A protein surface that mixes nonpolar side chains with polar and charged ones poses a double problem. A binder must fit the nonpolar groups closely enough to exclude water, yet give each polar group it buries a partner in place of the water removed. Here that problem was set for a nanobody (VHH) directed against the strands and helices of a plasmid stabilization system protein from Methanospirillum.

Target sequence: MYTLHYSNHAKRALKNLDHQVGKRIYQILESIKENPRAHIEEMKRPKGAEILYKYRIGEYRVIMSLYDNELVVLVIDIGPRRIIYKKYGGKG

Starting nanobody: QVQLQESGGGLVQAGGSLRLSCKASGIILSRTATTWYRQAPGKERELVALITTSGRTLTVDSVKGRFTISRDNVQNTVYLEMNNLKPEDTAVYYCNADDQPTFEDYWGQGTQVTVSS

All structures and binding outcomes below came from computational prediction, and none was measured in an assay. Residues are numbered sequentially along each chain, not by an antibody scheme, and every substitution was in the binder. Each candidate was built on, and compared with, the best design so far, called the template. The first template was the starting nanobody, which could not be placed on the target with confidence.

The L50N+Q100Y+F103Y variant was predicted to bind the target worse and was dropped. It replaced a CDR2 leucine with a polar amide and put tyrosines in CDR3. Neither it nor the template had a reliable pose, so no contact could explain the decline.

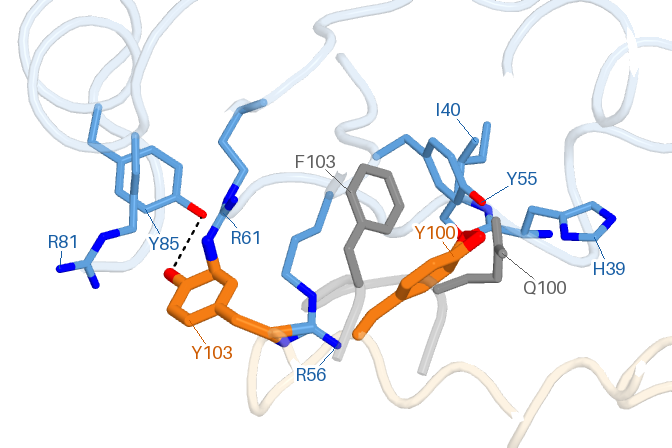
F103Y and Q100Y near target Y55, R61 and Y85, with the old binder laid onto the new pose; in all close-ups, old side chains are gray, new ones orange and target residues blue. Throughout, dashed lines are the polar contacts of just the one model drawn; some don't hold up in repeat predictions, and the text doesn't count them.

In the Q100S+P101A+F103R variant, the binder's modelled hold on the target was weaker. These substitutions shortened one CDR3 side chain, removed a proline's backbone constraint and exchanged an aromatic ring for a positive charge. The pose remained uncertain, leaving the cause unknown.

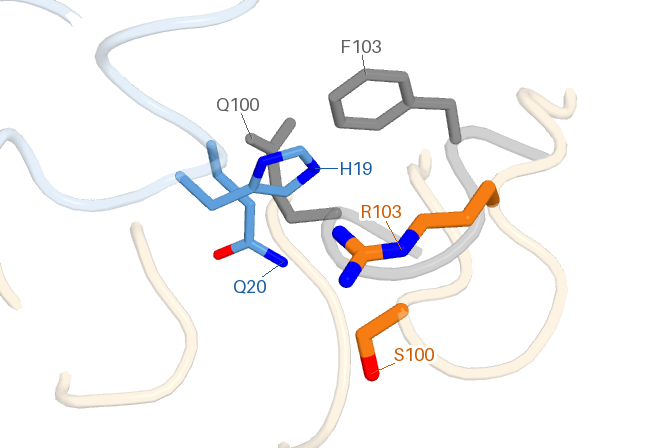
F103R and Q100S near target H19 and Q20, with the old binder laid onto the new pose.

Our calculations indicated that R56K+Q100S disfavored complex formation. Lysine kept the positive charge in CDR2 but offered fewer hydrogen-bond donors than arginine, and serine shortened the reach of CDR3. Again no dependable pose emerged, and the starting sequence remained the template.

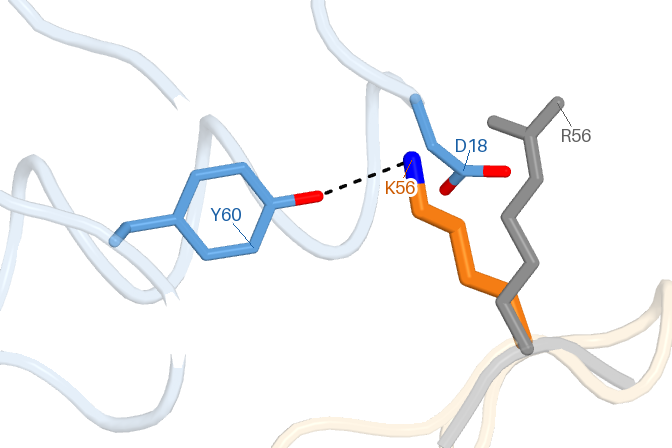
R56K near target D18 and Y60, with the old binder laid onto the new pose.

The T52L+S54D variant was predicted to bind far better and became the template. The nanobody now had a credible pose, in which its CDR2 residue L52 packed against T3 on a target strand, while its D54 made no persistent contact. Leucine's longer, nonpolar side chain may have suited the threonine methyl group, although the two substitutions were not tested separately.

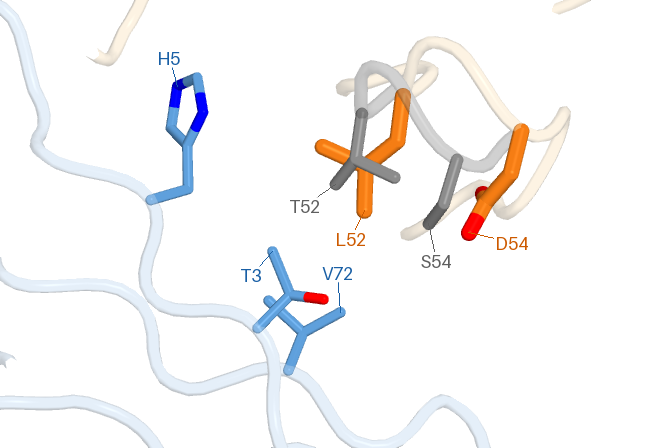
T52L and S54D with target T3, H5 and V72.

In the L50F+T53S variant, the computed hold on the target was weaker, and the template was retained. In CDR2, L50 had packed on target H5, whereas F50 also reached target V72; position 53 made no steady contact in either form. Binder T35 gained a hydrogen bond to target H5, and binder L52 packed on that histidine.

Other contacts suffered, however. Binder R56 traded its hydrogen bond to target T3 for one to the backbone of target M1, binder L58 left target V72, and binder Q100 stopped packing on target H5. The rearrangement may have cost more than the larger ring supplied.

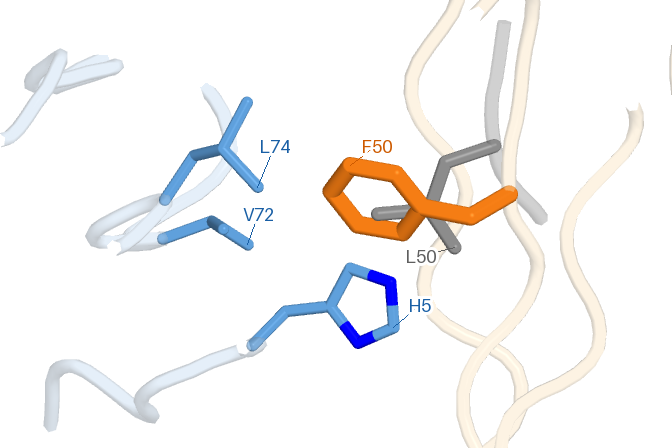
L50F with target H5, V72 and L74.

The calculations indicated that L50K+D98N strongly disfavored complex formation, and the candidate had no reliable pose. In the template, binder L50 had rested on target H5, and D98 in CDR3 had formed a salt bridge with K11 on a target helix. The pair put a charge at a packing position and removed one from an ion pair, and either change could have been responsible.

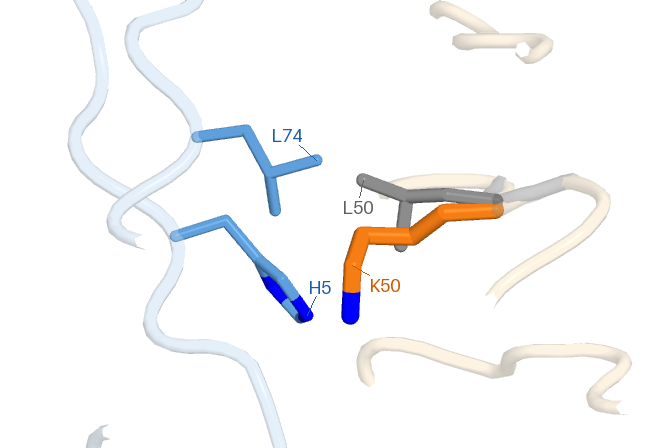
L50K with target H5 and L74, the variant laid onto the earlier design's pose.

The I28L+T32V+L58I variant was predicted to bind better and was kept as the new template. The CDR1 positions 28 and 32 had no lasting target contact before or after. In CDR2, L58 had packed on target Y67 and V72, and I58 extended this to target E70. Isoleucine branches nearer the backbone and may have fitted this patch more closely, though indirect help from CDR1 could not be excluded.

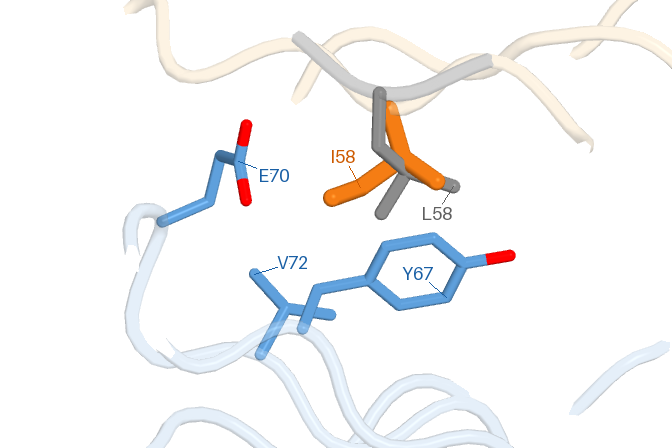
L58I with target Y67, E70 and V72.

In the L52T+I58L+P101E variant, the modelled hold was much weaker. Binder T52 only grazed target T3, where leucine had packed, and binder L58 kept target Y67 but lost E70 and V72. Binder R56 also lost its hydrogen bond to the backbone of target E70. In CDR3, E101 scarcely reached target Y26, like the proline before it. The contacts suggested a loosened CDR2, although losing the proline's rigidity might have contributed.

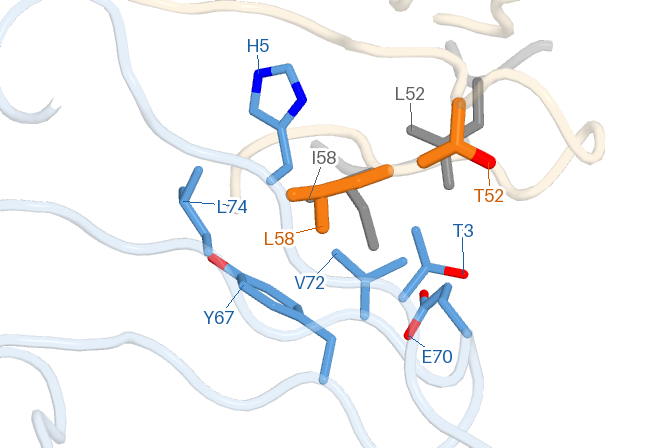
I58L and L52T with target T3, H5, Y67, E70, V72 and L74.

By calculation, R56M+T59R+F103Y strongly disfavored complex formation, and the pose became uncertain. Binder R56 had hydrogen-bonded to target T3 and the backbone of target E70 and L71, which methionine's side chain could not reproduce. Binder T59 had only brushed target Y67. Binder F103 had packed among target Y6, K11, L14, K15 and Y26, where an added hydroxyl might have been hard to accommodate. The damage could not be assigned to any one substitution.

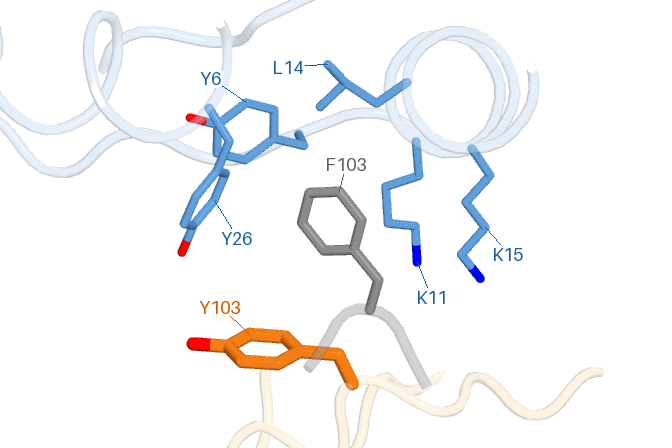
F103Y with target Y6, K11, L14, K15 and Y26, the variant laid onto the earlier design's pose.

The T59S+F103S variant showed no predicted gain or loss, so the template stood. Binder position 59 stayed at the fringe of target Y67. Binder S103 gave up the ring's extensive packing and instead made a backbone hydrogen bond to target K11. The contacts did not readily explain this tolerance, which warned against equating a well-packed residue with an indispensable one.

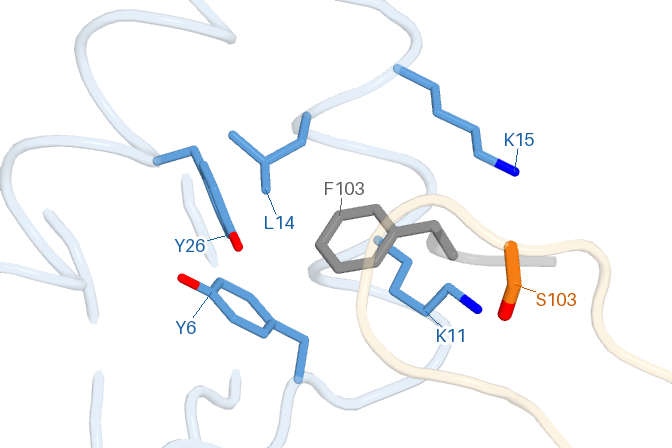
F103S with target Y6, K11, L14, K15 and Y26.

In the F103V+D105N variant, the predicted hold on the target was weaker. Binder V103 packed only on target K15. Further along CDR3, D105 had formed a salt bridge with target K11, whereas neutral N105 made only glancing contact with target N8 and K11. A new backbone hydrogen bond between binder T102 and target K11 evidently did not compensate. Since serine had been tolerated at 103, the lost charge was the more plausible cause.

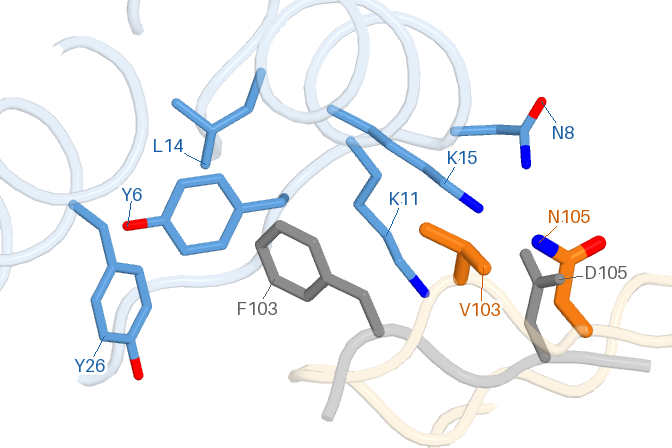
F103V and D105N with target Y6, N8, K11, L14, K15 and Y26.

Our calculations indicated that I58L+F103L disfavored complex formation. Binder L58 packed on target Y67 and V72 but no longer on E70. Binder L103 still packed on target Y6 and K11 and made a backbone hydrogen bond to K15, but lost the ring's contacts with L14 and Y26. The decline fitted a preference for isoleucine at 58, without isolating it.

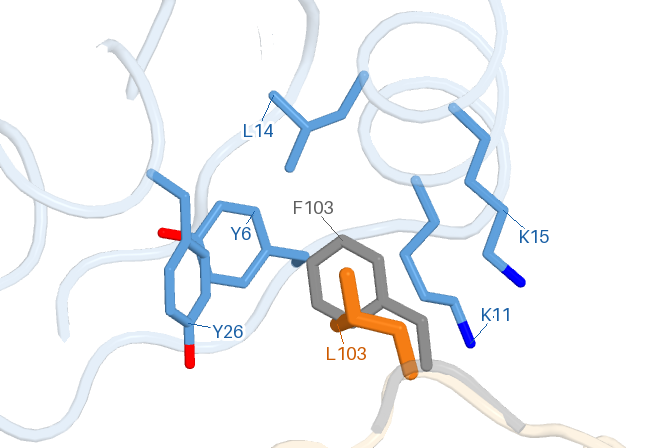
F103L with target Y6, K11, L14, K15 and Y26.

The L50F+D105E variant was predicted to bind better and took over as the template. Where binder L50 had packed only on target H5, F50 spread across the strand residues H5, V72 and L74, and binder T35 gained a hydrogen bond to target H5. Binder E105 preserved the salt bridge to target K11.

The neighboring contacts lost with L50F+T53S were not lost this time. The template now carried isoleucine at 58 and the accompanying substitution differed, so the value of the ring appeared to depend on its surroundings.

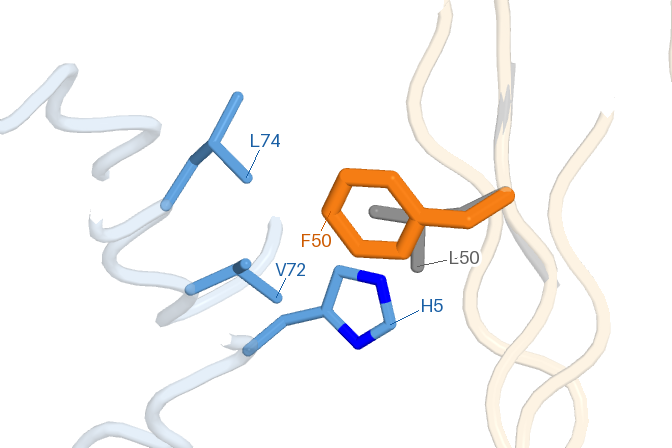
L50F with target H5, V72 and L74.

In the D99Y+E105D variant, the computed hold was essentially unchanged, and the template was retained. CDR3 position 99 had no steady target contact as either aspartate or tyrosine. Binder D105 paired with target K11 just as E105 had, suggesting that the flexible lysine could meet an acid of either length.

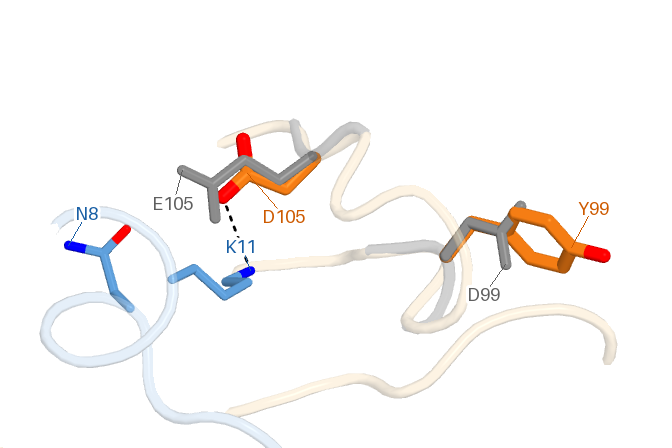
E105D and D99Y with target N8 and K11.

The calculations found D99Y+P101R roughly neutral toward complex formation. Binder Y99 again found no partner, and binder R101, like proline, only skimmed target Y26. Both positions seemed too peripheral for a larger side chain to add anything.

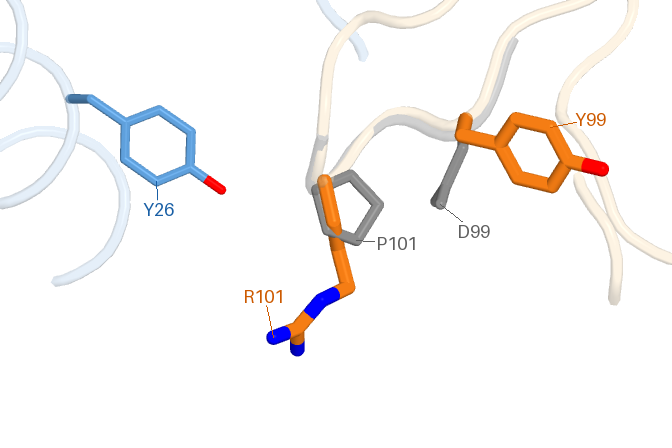
P101R and D99Y with target Y26.

The F50L+I58L+E105D variant was predicted to bind worse and was dropped. Binder L50 retreated from target V72 and L74 to H5 alone, the hydrogen bond from binder T35 to target H5 disappeared, and binder L58 lost target E70. Binder D105 kept the salt bridge with target K11. Because E105D had been tolerated before, the two CDR2 reversions were the likely cause.

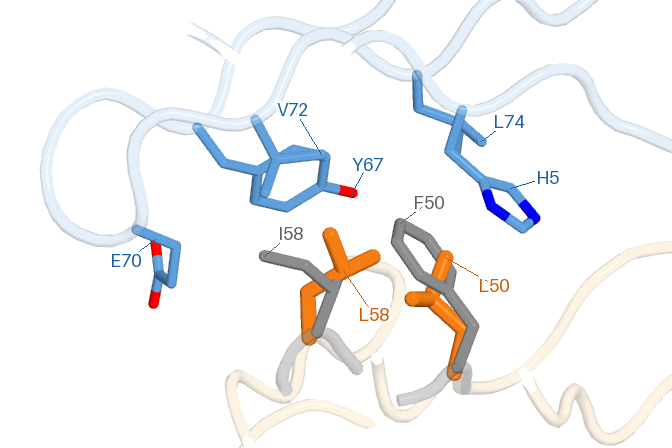
I58L and F50L with target H5, Y67, E70, V72 and L74.

In the T53S+P101R+E105D variant, the modelled hold was about the same, and the template stayed. Binder position 53 remained free of steady contacts, R101 stayed at the edge of target Y26, and D105 still paired with target K11. Binder L52 added packing on target H5 without evident benefit. This tolerance made T53S alone a less convincing explanation for the earlier decline with L50F+T53S.

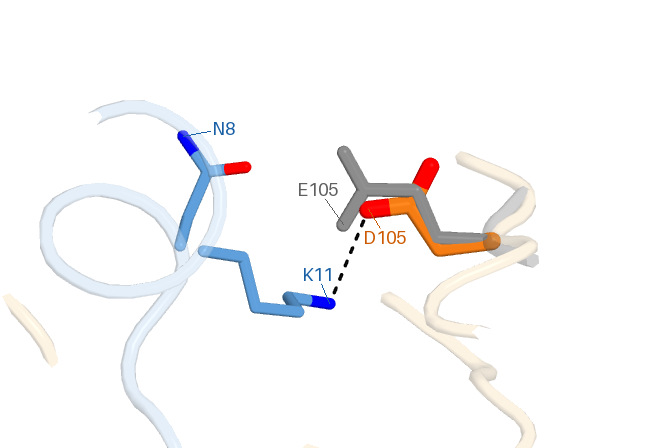
E105D with target N8 and K11.

Our calculations indicated that A33T+F50L+R56Y strongly disfavored complex formation, and no trustworthy pose remained. In CDR1, A33 had lain just within reach of target H5, where threonine would need more room. Leucine removed the ring at binder position 50, and tyrosine could hardly replace the hydrogen bonds from binder R56 to target T3, E70 and L71. All three changes may have contributed.

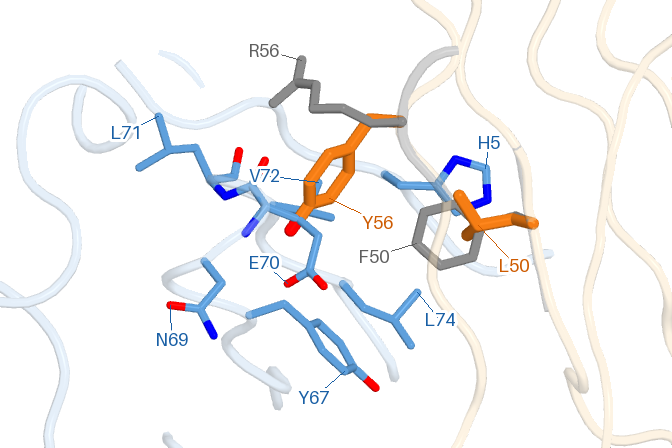
R56Y and F50L with target H5, Y67, N69, E70, L71, V72 and L74, the variant laid onto the earlier design's pose.

The best design overall therefore carried I28L+T32V+L50F+T52L+S54D+L58I+D105E. It was predicted to bind far better than the starting nanobody, and its interface was modelled with confidence.

Final nanobody: QVQLQESGGGLVQAGGSLRLSCKASGILLSRVATTWYRQAPGKERELVAFILTDGRTITVDSVKGRFTISRDNVQNTVYLEMNNLKPEDTAVYYCNADDQPTFEEYWGQGTQVTVSS

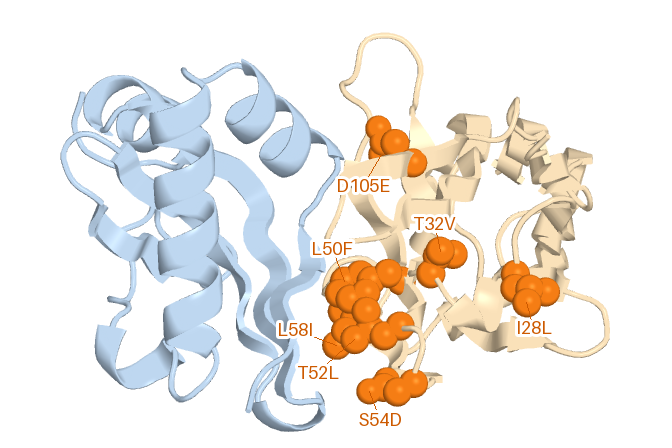
The whole final complex, with the target pale blue, the binder pale orange and the side chains that differ from the start shown as orange spheres.

Against this target, the predictions favored a CDR2 that covered the strands with nonpolar side chains: leucine at 52 on target T3, isoleucine at 58 on target Y67, E70 and V72, and, with that isoleucine present, phenylalanine at 50 on target H5, V72 and L74. They also favored arginine at 56, bonded to target T3 and the backbone of E70 and L71, and CDR3 acids at 98 and 105 paired with target K11, with either acid serving at 105. Each preference was inferred from combined substitutions.

The rest of the modelled interface included hydrogen bonds from binder T35 and Q100 to target H5, and framework contacts from Y37 and W107 to target N8 and from L47 to target S7 and L74. Framework D61 lay beside the like-charged target E50, a possible liability left untested. Binder F103 packed broadly between target Y6 and the helices, although a serine variant fared as well, and positions 53, 99 and 101 offered little. The predictions argued against replacing R56, neutralizing the acids that met target K11, placing a polar or charged side chain at 50, or loosening the packing at 52 and 58.